The binder covered a mostly helical surface of the regulatory protein RecX from Methylococcales. One part of this surface offered aromatic and aliphatic side chains bordered by charges, while the other was rich in arginine, lysine and glutamine.

Target sequence, possibly one domain of the protein: MDPTDDKIRAECLRLLAGREHSRKELTQKLATHGFAKESIEAVLDQLAEENWQSDARYAESYARSRILKGYGPVFITYELRQNGIDPAHLPSFDLEALAKSVAGGWLALLRQVYRKKYSDSLIPNRNEWAKRNRFLQQRGFTNAMITDLFAFVRHAETGSGSFPGE

Starting minibinder, 87 residues long: MTAEEYLEEAKRYLKAVKRVKSQPREKGSKKKVKKYIFLFQIYVVRYENAGGDEDIADSLYAVLDEIVPFSEDDDLDAEEVLELVDE

The two are predicted to dock like this:
């Protein structure tokens, strides 16, 4: 029956009514308001037990938003870890399945990102190939995925202008 | 963090790449370069998402390209890079 805990709980519920939040995100917000760490942890334990707060739901919501914006698994995984969420320790979270449901899989997503940025323009030289490679890496796709993309792009082009990825 | 703070972090990792490349080759230096390039890219993305200037981001990539010419001789999987940054 601690009045401070009631204040913490009310603030958390207001935030959660707006969207999903990670435990780490809520902890950081509450700490800036001067609440004691022990009280914050106790209230967050209660809210997680009551299923008001879920790192699993936050991770899914975050990942879905990033996939829709054209980001790959390396970026998403790194950002989740920075938010205190290890995807390997979330039994209900399956990033591969989410990419399939949202975008048709990582290769399909990568094709969409590539086509949006470059359309059908050919790669005239090694410098342009290198720039496109770095852009896709920046979006968080693996080297294996990018290699698969460029093999697909080369096969889709029927005539001219292709050059080795090396 | 602000766009300016993200930019300063990106520059810090770019300097780290330059430092590792300027030293005699030692055990693990290739992995360090890959790690620092990845972190550089993360902070450039954060900078742009926070409203950062695309021309500045392009300039930083031009500097990176001068230090580490683009190559696909990168043997590490992106998931392995994630393990390196967790150290």
């Amino acid at each position: 029956m601690d009045p401070t805990d009631d204040k913490i709980r009310a603030e958390c519920l207001r935030l959660l009514a707006g969207r999903e939040h990670s435990r780490k995100e809520l902890t950081q917000k509450l700490a800036t308001h001067g609440f004691a760490k022990e009280s914050i942890e106790a209230v967050l334990d209660q809210l997680a037990e009551e299923n008001w707060q879920s790192d699993a739901r936050y991770a899914e919501s975050y990942a879905r938003s990033r996939i829709l914006k054209g980001y790959g698994p390396v970026f998403i995984t790194y950002e989740l870890r920075q938010n205190g969420i290890d995807p390997a320790h979330l039994p209900s979270f399956d990033l591969e399945a989410l990419a399939k449901s949202v975008a048709g899989g990582w290769l399909a997503l990568l094709r969409q990102v590539y086509r949006k940025k470059y359309s059908d323009s050919l790669i005239p030289n090694r410098n342009e190939w290198a720039k496109r490679n770095r852009f896709l890496q920046q979006r968080g796709f693996t080297n294996a995925m990018i290699t698969d993309l460029f093999a697909f792009v080369r096969h889709a082009e029927t005539g001219s202008g292709s050059f080795p990825g090396e | 963090m602000t766009a300016e703070e993200y930019l300063e972090e990106a520059k810090r990792y770019l300097k780290a790449v330059k430092r590792v490349k300027s030293q005699p080759r030692e055990k693990g230096s290739k992995k360090k370069v890959k790690k620092y390039i990845f972190l550089f890219q993360i902070y450039v993305v954060r900078y742009e998402n926070a409203g950062g200037d695309e021309d500045i981001a392009d300039s930083l990539y031009a500097v990176l390209d001068e230090i580490v010419p683009f190559s696909e001789d990168d043997d590490l999987d992106a998931e392995e890079v994630l393990e390196l940054v967790d150290e």

The binder's second helix laid Phe38, Leu39, Ile42 and Val45 across the patch formed by target Tyr71, Val74, Phe75 and Tyr78, and its fourth helix added Ala78, Leu82 and Val85. Binder Arg46 and Asp86 formed salt bridges with target Glu79 and Arg81, respectively. The third helix and the following loop met the more polar region around target Arg134 and Gln138. All structures and binding effects here were computed, and only experiments could confirm them.

Each variant was made from and compared with the reference, the best design so far, which was initially the starting design.

The first variant combined Gln41Trp and Glu48Asp in the second helix, and predicted binding was greatly reduced. Binder Gln41 had grazed target Arg134, Gln137 and Gln138, and binder Glu48 had hydrogen-bonded to that same Gln138. No reliable pose emerged. The indole may have been too bulky or the aspartate too short, but their effects could not be separated.

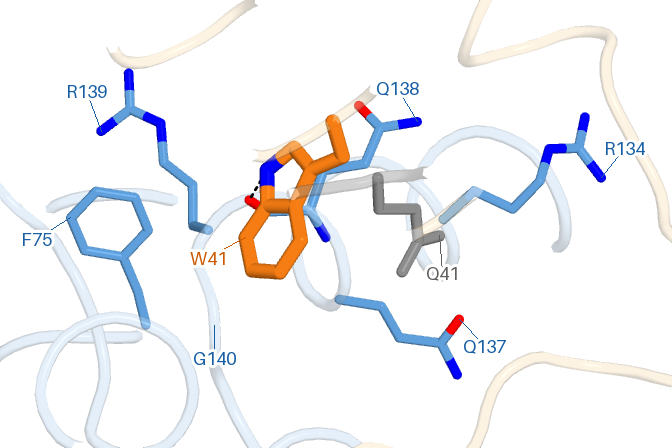
Gln41Trp is shown with the old side chain in gray, the new one in orange and target residues, including Arg134, Gln137 and Gln138, in blue. Throughout, dashed lines are the polar contacts of just the one model drawn; the description keeps to bonds found in a majority of the models.

Ala78Ile, in the fourth helix, left predicted binding essentially unchanged and was not kept. Alanine had rested against target Val74 and Thr142, whereas isoleucine retained only Val74. Contacts with target Lys131 and Thr77 disappeared elsewhere, so the added bulk brought no evident gain in packing.

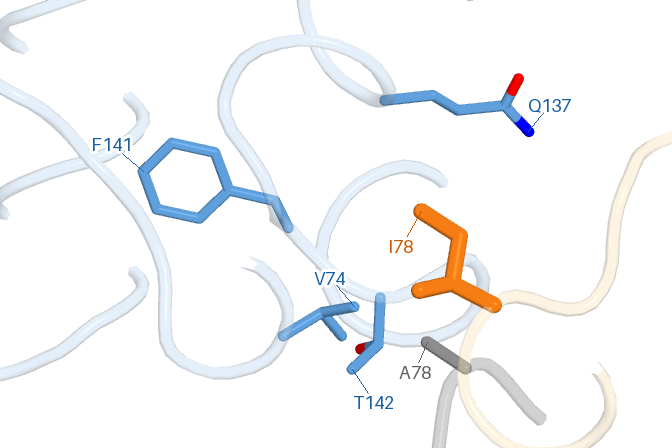
Ala78Ile is shown with target Val74, Gln137, Phe141 and Thr142.

With Glu48Arg and Glu72Asp, predicted binding was again about unchanged. In the binder loop, Asp72 turned a glancing contact with target Arg126 into a salt bridge and packed against target Trp129. Binder Arg48, however, gave up the hydrogen bond to target Gln138 and placed a positive charge near target Arg139. Gain and penalty may have cancelled, and neither mutation was retained.

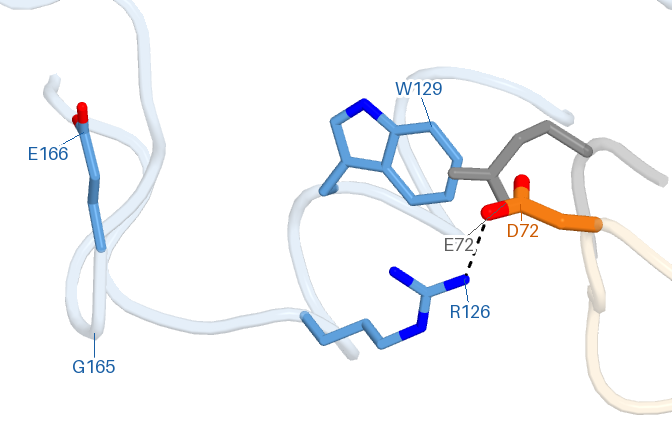
Glu72Asp is shown with target residues including Arg126 and Trp129.

Arg46Lys together with Leu82Arg sharply reduced predicted binding and left no dependable model of the complex. Binder Arg46 had paired with target Glu79, and binder Leu82 had nestled among target Val74, Thr77 and Tyr78. Placing a charge in that largely nonpolar site was plausibly costly, although lysine may also have made a poorer salt bridge.

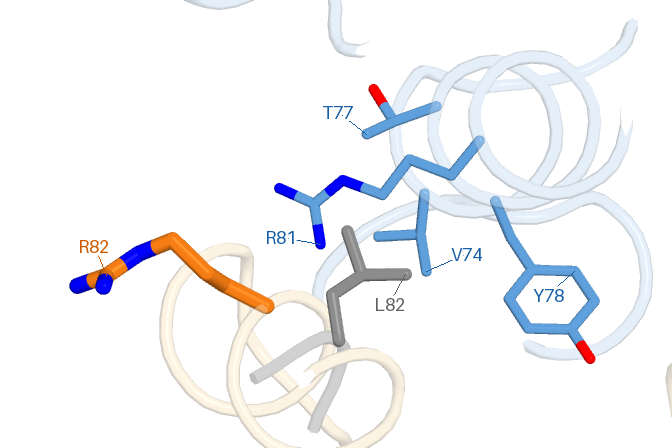
Leu82Arg is laid onto the earlier design's pose, beside target Val74, Thr77, Tyr78 and Arg81.

Asp65Asn together with Asp74Ile greatly improved predicted binding. In the third helix, position 65 exchanged its salt bridge with target Arg134 for a hydrogen bond, while loop position 74, previously without a steady partner, packed against that arginine. The pose shifted: binder Phe38 and Gln41 reached target Phe75, binder Glu48 hydrogen-bonded to target Tyr71, and the salt bridge to target Arg81 opened. Arginine's long side chain can support nonpolar packing, which may have helped, but neither mutation was tested alone. Both entered the new reference.

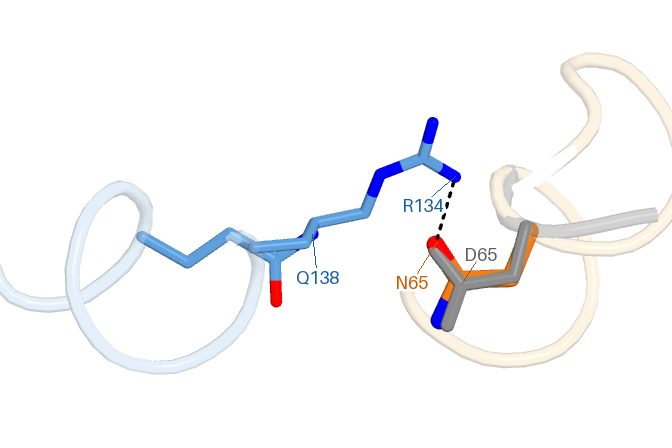
Asp65Asn is shown with target Arg134 and Gln138, with the old binder laid onto the new pose.

Glu72Gln and Val85Ala reduced predicted binding. Binder position 72 lost its backbone hydrogen bond to target Arg134, and binder Ile74 also left that arginine. Since glutamine has the same backbone as glutamate, this suggested a change in loop placement. Binder Ala85 still met target Tyr78, though with less nonpolar surface to offer than valine.

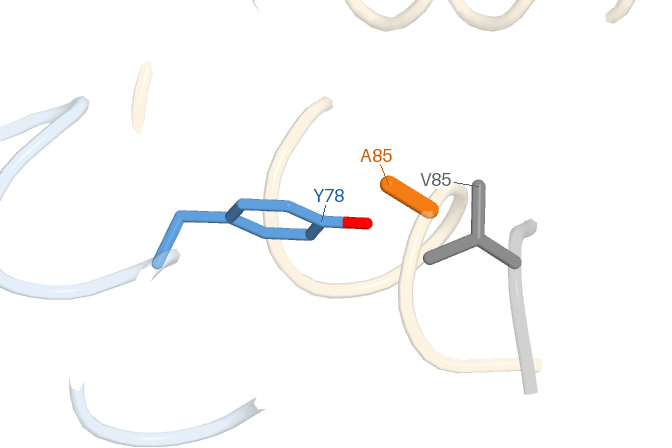
Val85Ala is shown beside target Tyr78.

The single loop mutation Ser71Glu also reduced predicted binding. Neither side chain touched the target steadily, so direct contacts did not explain the result. The effect may have been indirect, since binder Glu72 and Ile74 both let go of target Arg134, and binder Glu48 lost its hydrogen bond to target Tyr71.

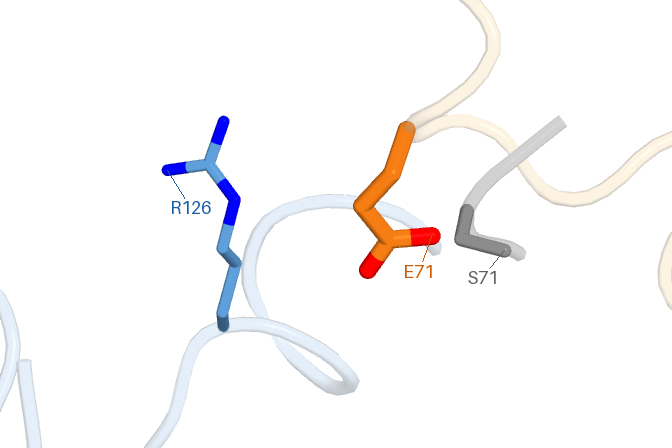
Ser71Glu is shown with target Arg126.

When Asn65Ser was paired with Asp73His, predicted binding was greatly reduced, and the binder could not be placed reliably. Binder Asn65 had hydrogen-bonded to target Arg134, whereas binder Asp73 had only brushed target Gln137. Serine may have been too short to preserve the bond, but the histidine could also have disturbed the loop.

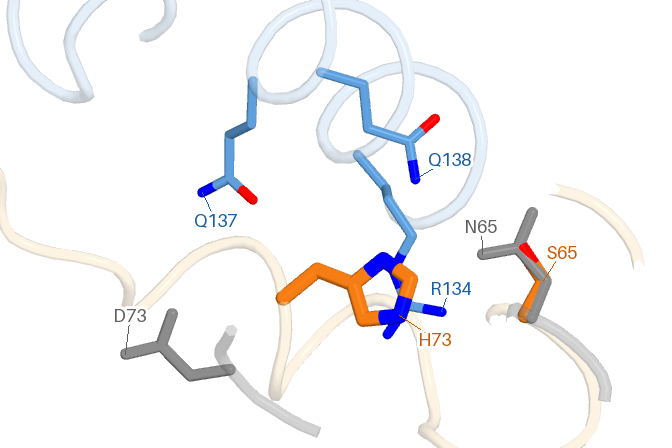
Asn65Ser and Asp73His are laid onto the earlier design's pose, near target Arg134, Gln137 and Gln138.

Asn49Phe, in the second helix, improved predicted binding and was carried forward. Asparagine had hydrogen-bonded to and packed against target Arg66, while phenylalanine spanned target Arg66, Lys69 and Tyr71. Its ring probably suited the tyrosine and the hydrocarbon portions of the two basic side chains. The salt bridge between binder Asp86 and target Arg81 also returned. The three contacts lost with Ser71Glu vanished here too, so they were evidently not indispensable.

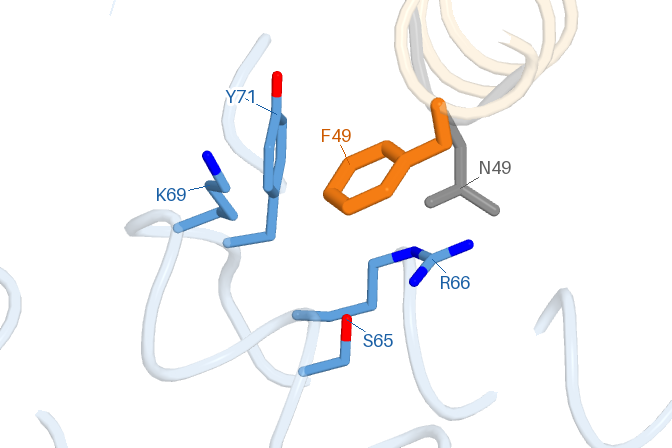
Asn49Phe is shown with target Ser65, Arg66, Lys69 and Tyr71.

Against this reference, Leu64Thr with Pro69Trp strongly reduced predicted binding. Binder position 64 remained in marginal contact with target Gln138, but position 69 lost its backbone hydrogen bond to target Arg134. Binder Asn65 and Phe70 also lost their hold on that arginine. Replacing the rigid proline may have reshaped the loop, although threonine, a poorer helix former than leucine, could have contributed.

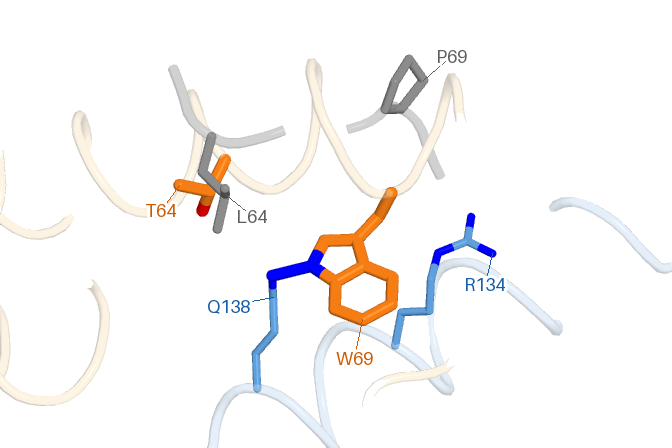
Pro69Trp and Leu64Thr are shown with target Arg134 and Gln138, with the old binder laid onto the new pose.

A variant carrying Phe70Asp and Ser71His likewise showed greatly reduced predicted binding. The phenylalanine had lain across target Ala130, Lys131 and Arg134. Aspartate instead formed a salt bridge with target Arg126, and histidine packed against target Ala130, whereas serine had only skimmed target Asn127. These new contacts apparently could not replace the ring's broad packing.

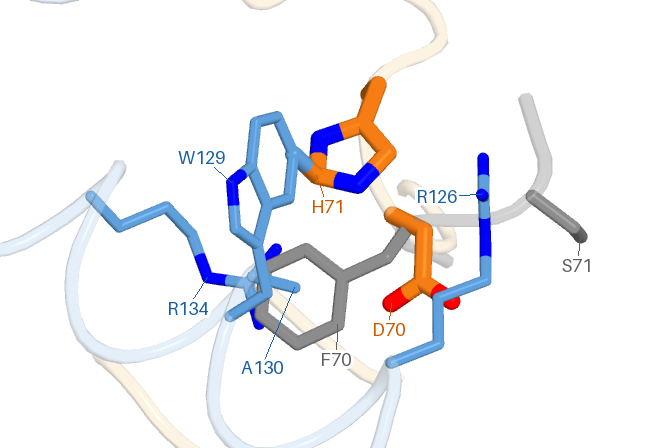
Phe70Asp and Ser71His are shown with target Arg126, Trp129, Ala130 and Arg134, with the old binder laid onto the new pose.

In the second helix, Phe38Leu and Leu39Gln reduced predicted binding by a wide margin. Binder Phe38 had covered target Val74, Phe75 and Tyr78, but leucine reached only Tyr78, to which the new glutamine hydrogen-bonded. Binder Gln41, Ile42 and Val45 each lost a packing contact as well. Looser packing along the helix probably outweighed the new polar interactions.

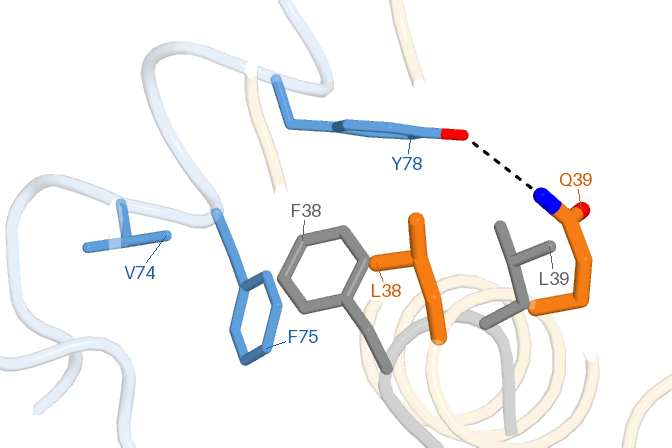
Phe38Leu and Leu39Gln are shown with target Val74, Phe75 and Tyr78.

Ala78Pro with Asp86Gly left predicted binding about unchanged, and the reference stood. Proline kept alanine's contact with target Val74 and added target Gln137, while glycine gave up the salt bridge to target Arg81. Either the effects offset each other, or this ion pair near the binder's end contributed little.

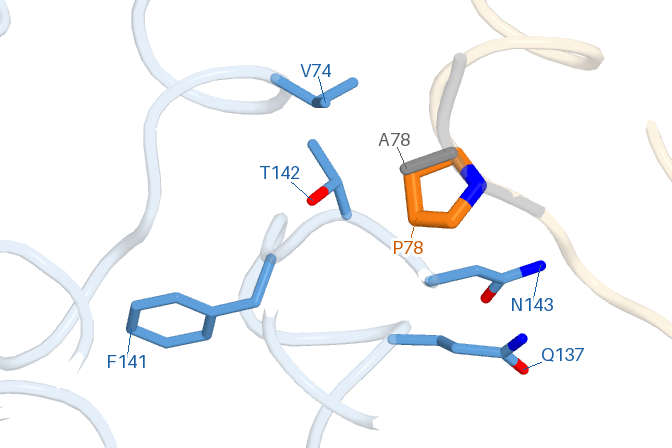
Ala78Pro is shown with target residues including Val74, Gln137 and Thr142.

With Leu64Tyr and Asp73Leu, predicted binding was improved, and the variant became the reference. Binder Leu64 had scarcely reached target Gln138, whereas tyrosine lay against target Arg134. In the loop, Asp73 had lacked a steady partner, but leucine packed against target Trp129. Aromatic rings pair well with arginine, and leucine suits an indole surface, so either mutation or both could have supplied the gain.

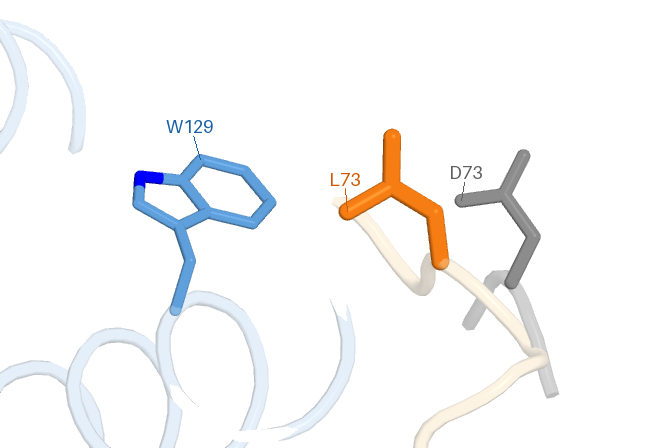
Asp73Leu is shown beside target Trp129.

With Pro69Ile and Asp86Glu, predicted binding was greatly reduced. Isoleucine lost proline's light contact with target Arg134, and glutamate did not preserve the salt bridge to target Arg81. Binder Val68 lost its backbone hydrogen bond to target Arg134, and binder Phe70 traded target Lys131 and Arg134 for Trp129. Because losing the salt bridge had been tolerated earlier, a rearranged loop seemed the likelier cause.

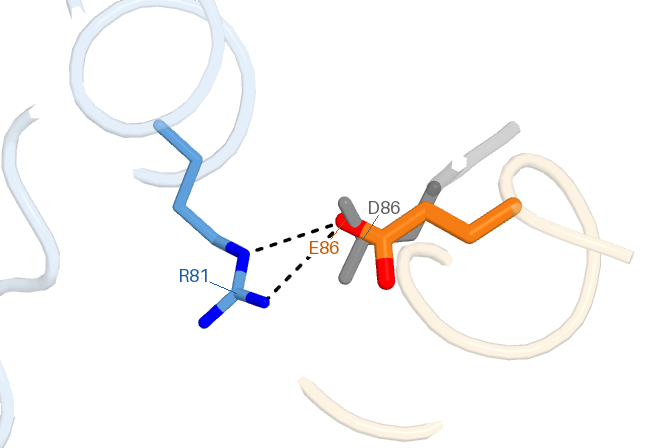
Asp86Glu is shown beside target Arg81.

Phe70Gly, made alone, sharply reduced predicted binding. The ring had packed against target Ala130, Lys131 and Arg134, while glycine made only faint contact with Ala130 and Arg134. This isolated the importance of binder Phe70. Lost packing would explain both the glycine and the aspartate results, and glycine may also have loosened the loop.

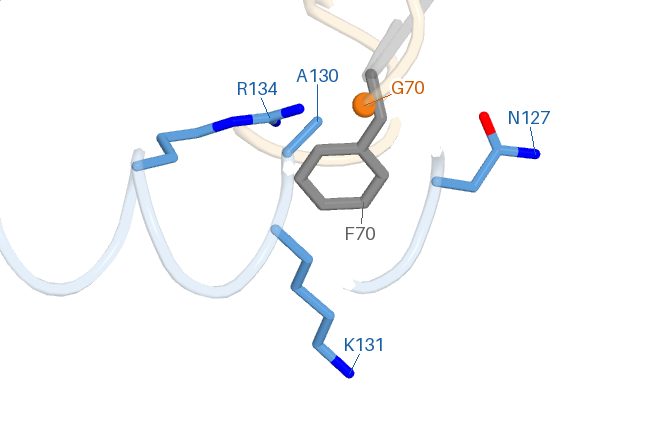
Phe70Gly is shown with target Asn127, Ala130, Lys131 and Arg134.

Gln41Asn left predicted binding effectively unchanged and was not adopted. The shorter amide still packed against target Gln138 and added a hydrogen bond to its backbone. Binder Leu39 gained contact with target Tyr78 while binder Leu76 lost contact with target Gln137, suggesting a roughly even exchange.

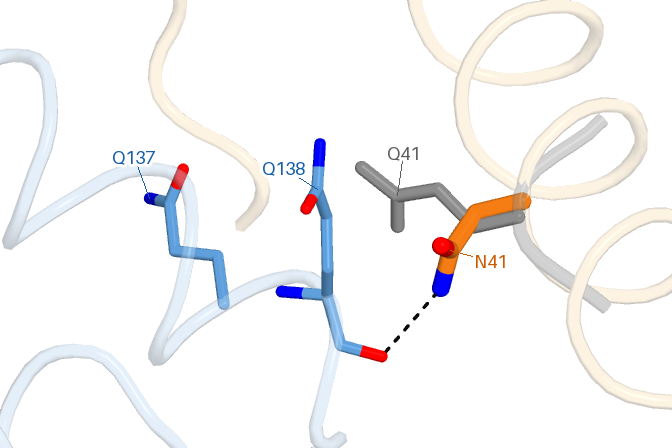
Gln41Asn is shown with target Gln137 and Gln138.

The best design overall carried Asn49Phe, Leu64Tyr, Asp65Asn, Asp73Leu and Asp74Ile. Its interface was modelled with confidence, and its predicted binding was greatly improved over the start.

Final sequence: MTAEEYLEEAKRYLKAVKRVKSQPREKGSKKKVKKYIFLFQIYVVRYEFAGGDEDIADSLYAVYNEIVPFSELIDLDAEEVLELVDE

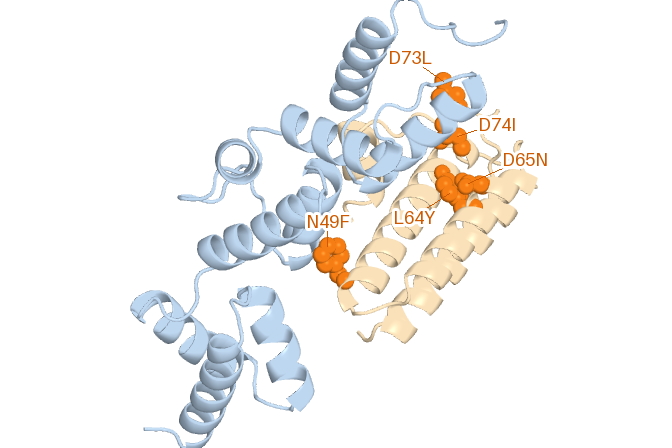
The final complex is shown with the target in pale blue, the binder in pale orange and the side chains that differ from the start as orange spheres.

Taken together, the predictions favored broad nonpolar packing on both parts of this surface. Around target Tyr71, Val74, Phe75 and Tyr78, that meant aromatic rings at binder positions 38 and 49, supported by aliphatic Ile42, Val45, Leu82 and Val85, with binder Arg46 pairing with target Glu79. Position 41 accepted either amide, and position 78 tolerated alanine, isoleucine or proline.

Around target Trp129 and Arg134, the predictions favored keeping binder Phe70, and probably Pro69 to shape its loop. They also favored Asn65 with Ile74, and Tyr64 with Leu73, although these were supported only as pairs and Ile74 had no steady target contact in the final model. The changes they argued against were removing the ring at position 70, introducing glutamate at 71 and, on the less certain evidence of paired mutations, replacing Pro69, shrinking position 38 or 65, and putting a bulky residue at 41 or a charge at 82. Despite the target's many basic residues, new salt bridges did not make up for lost packing in these models.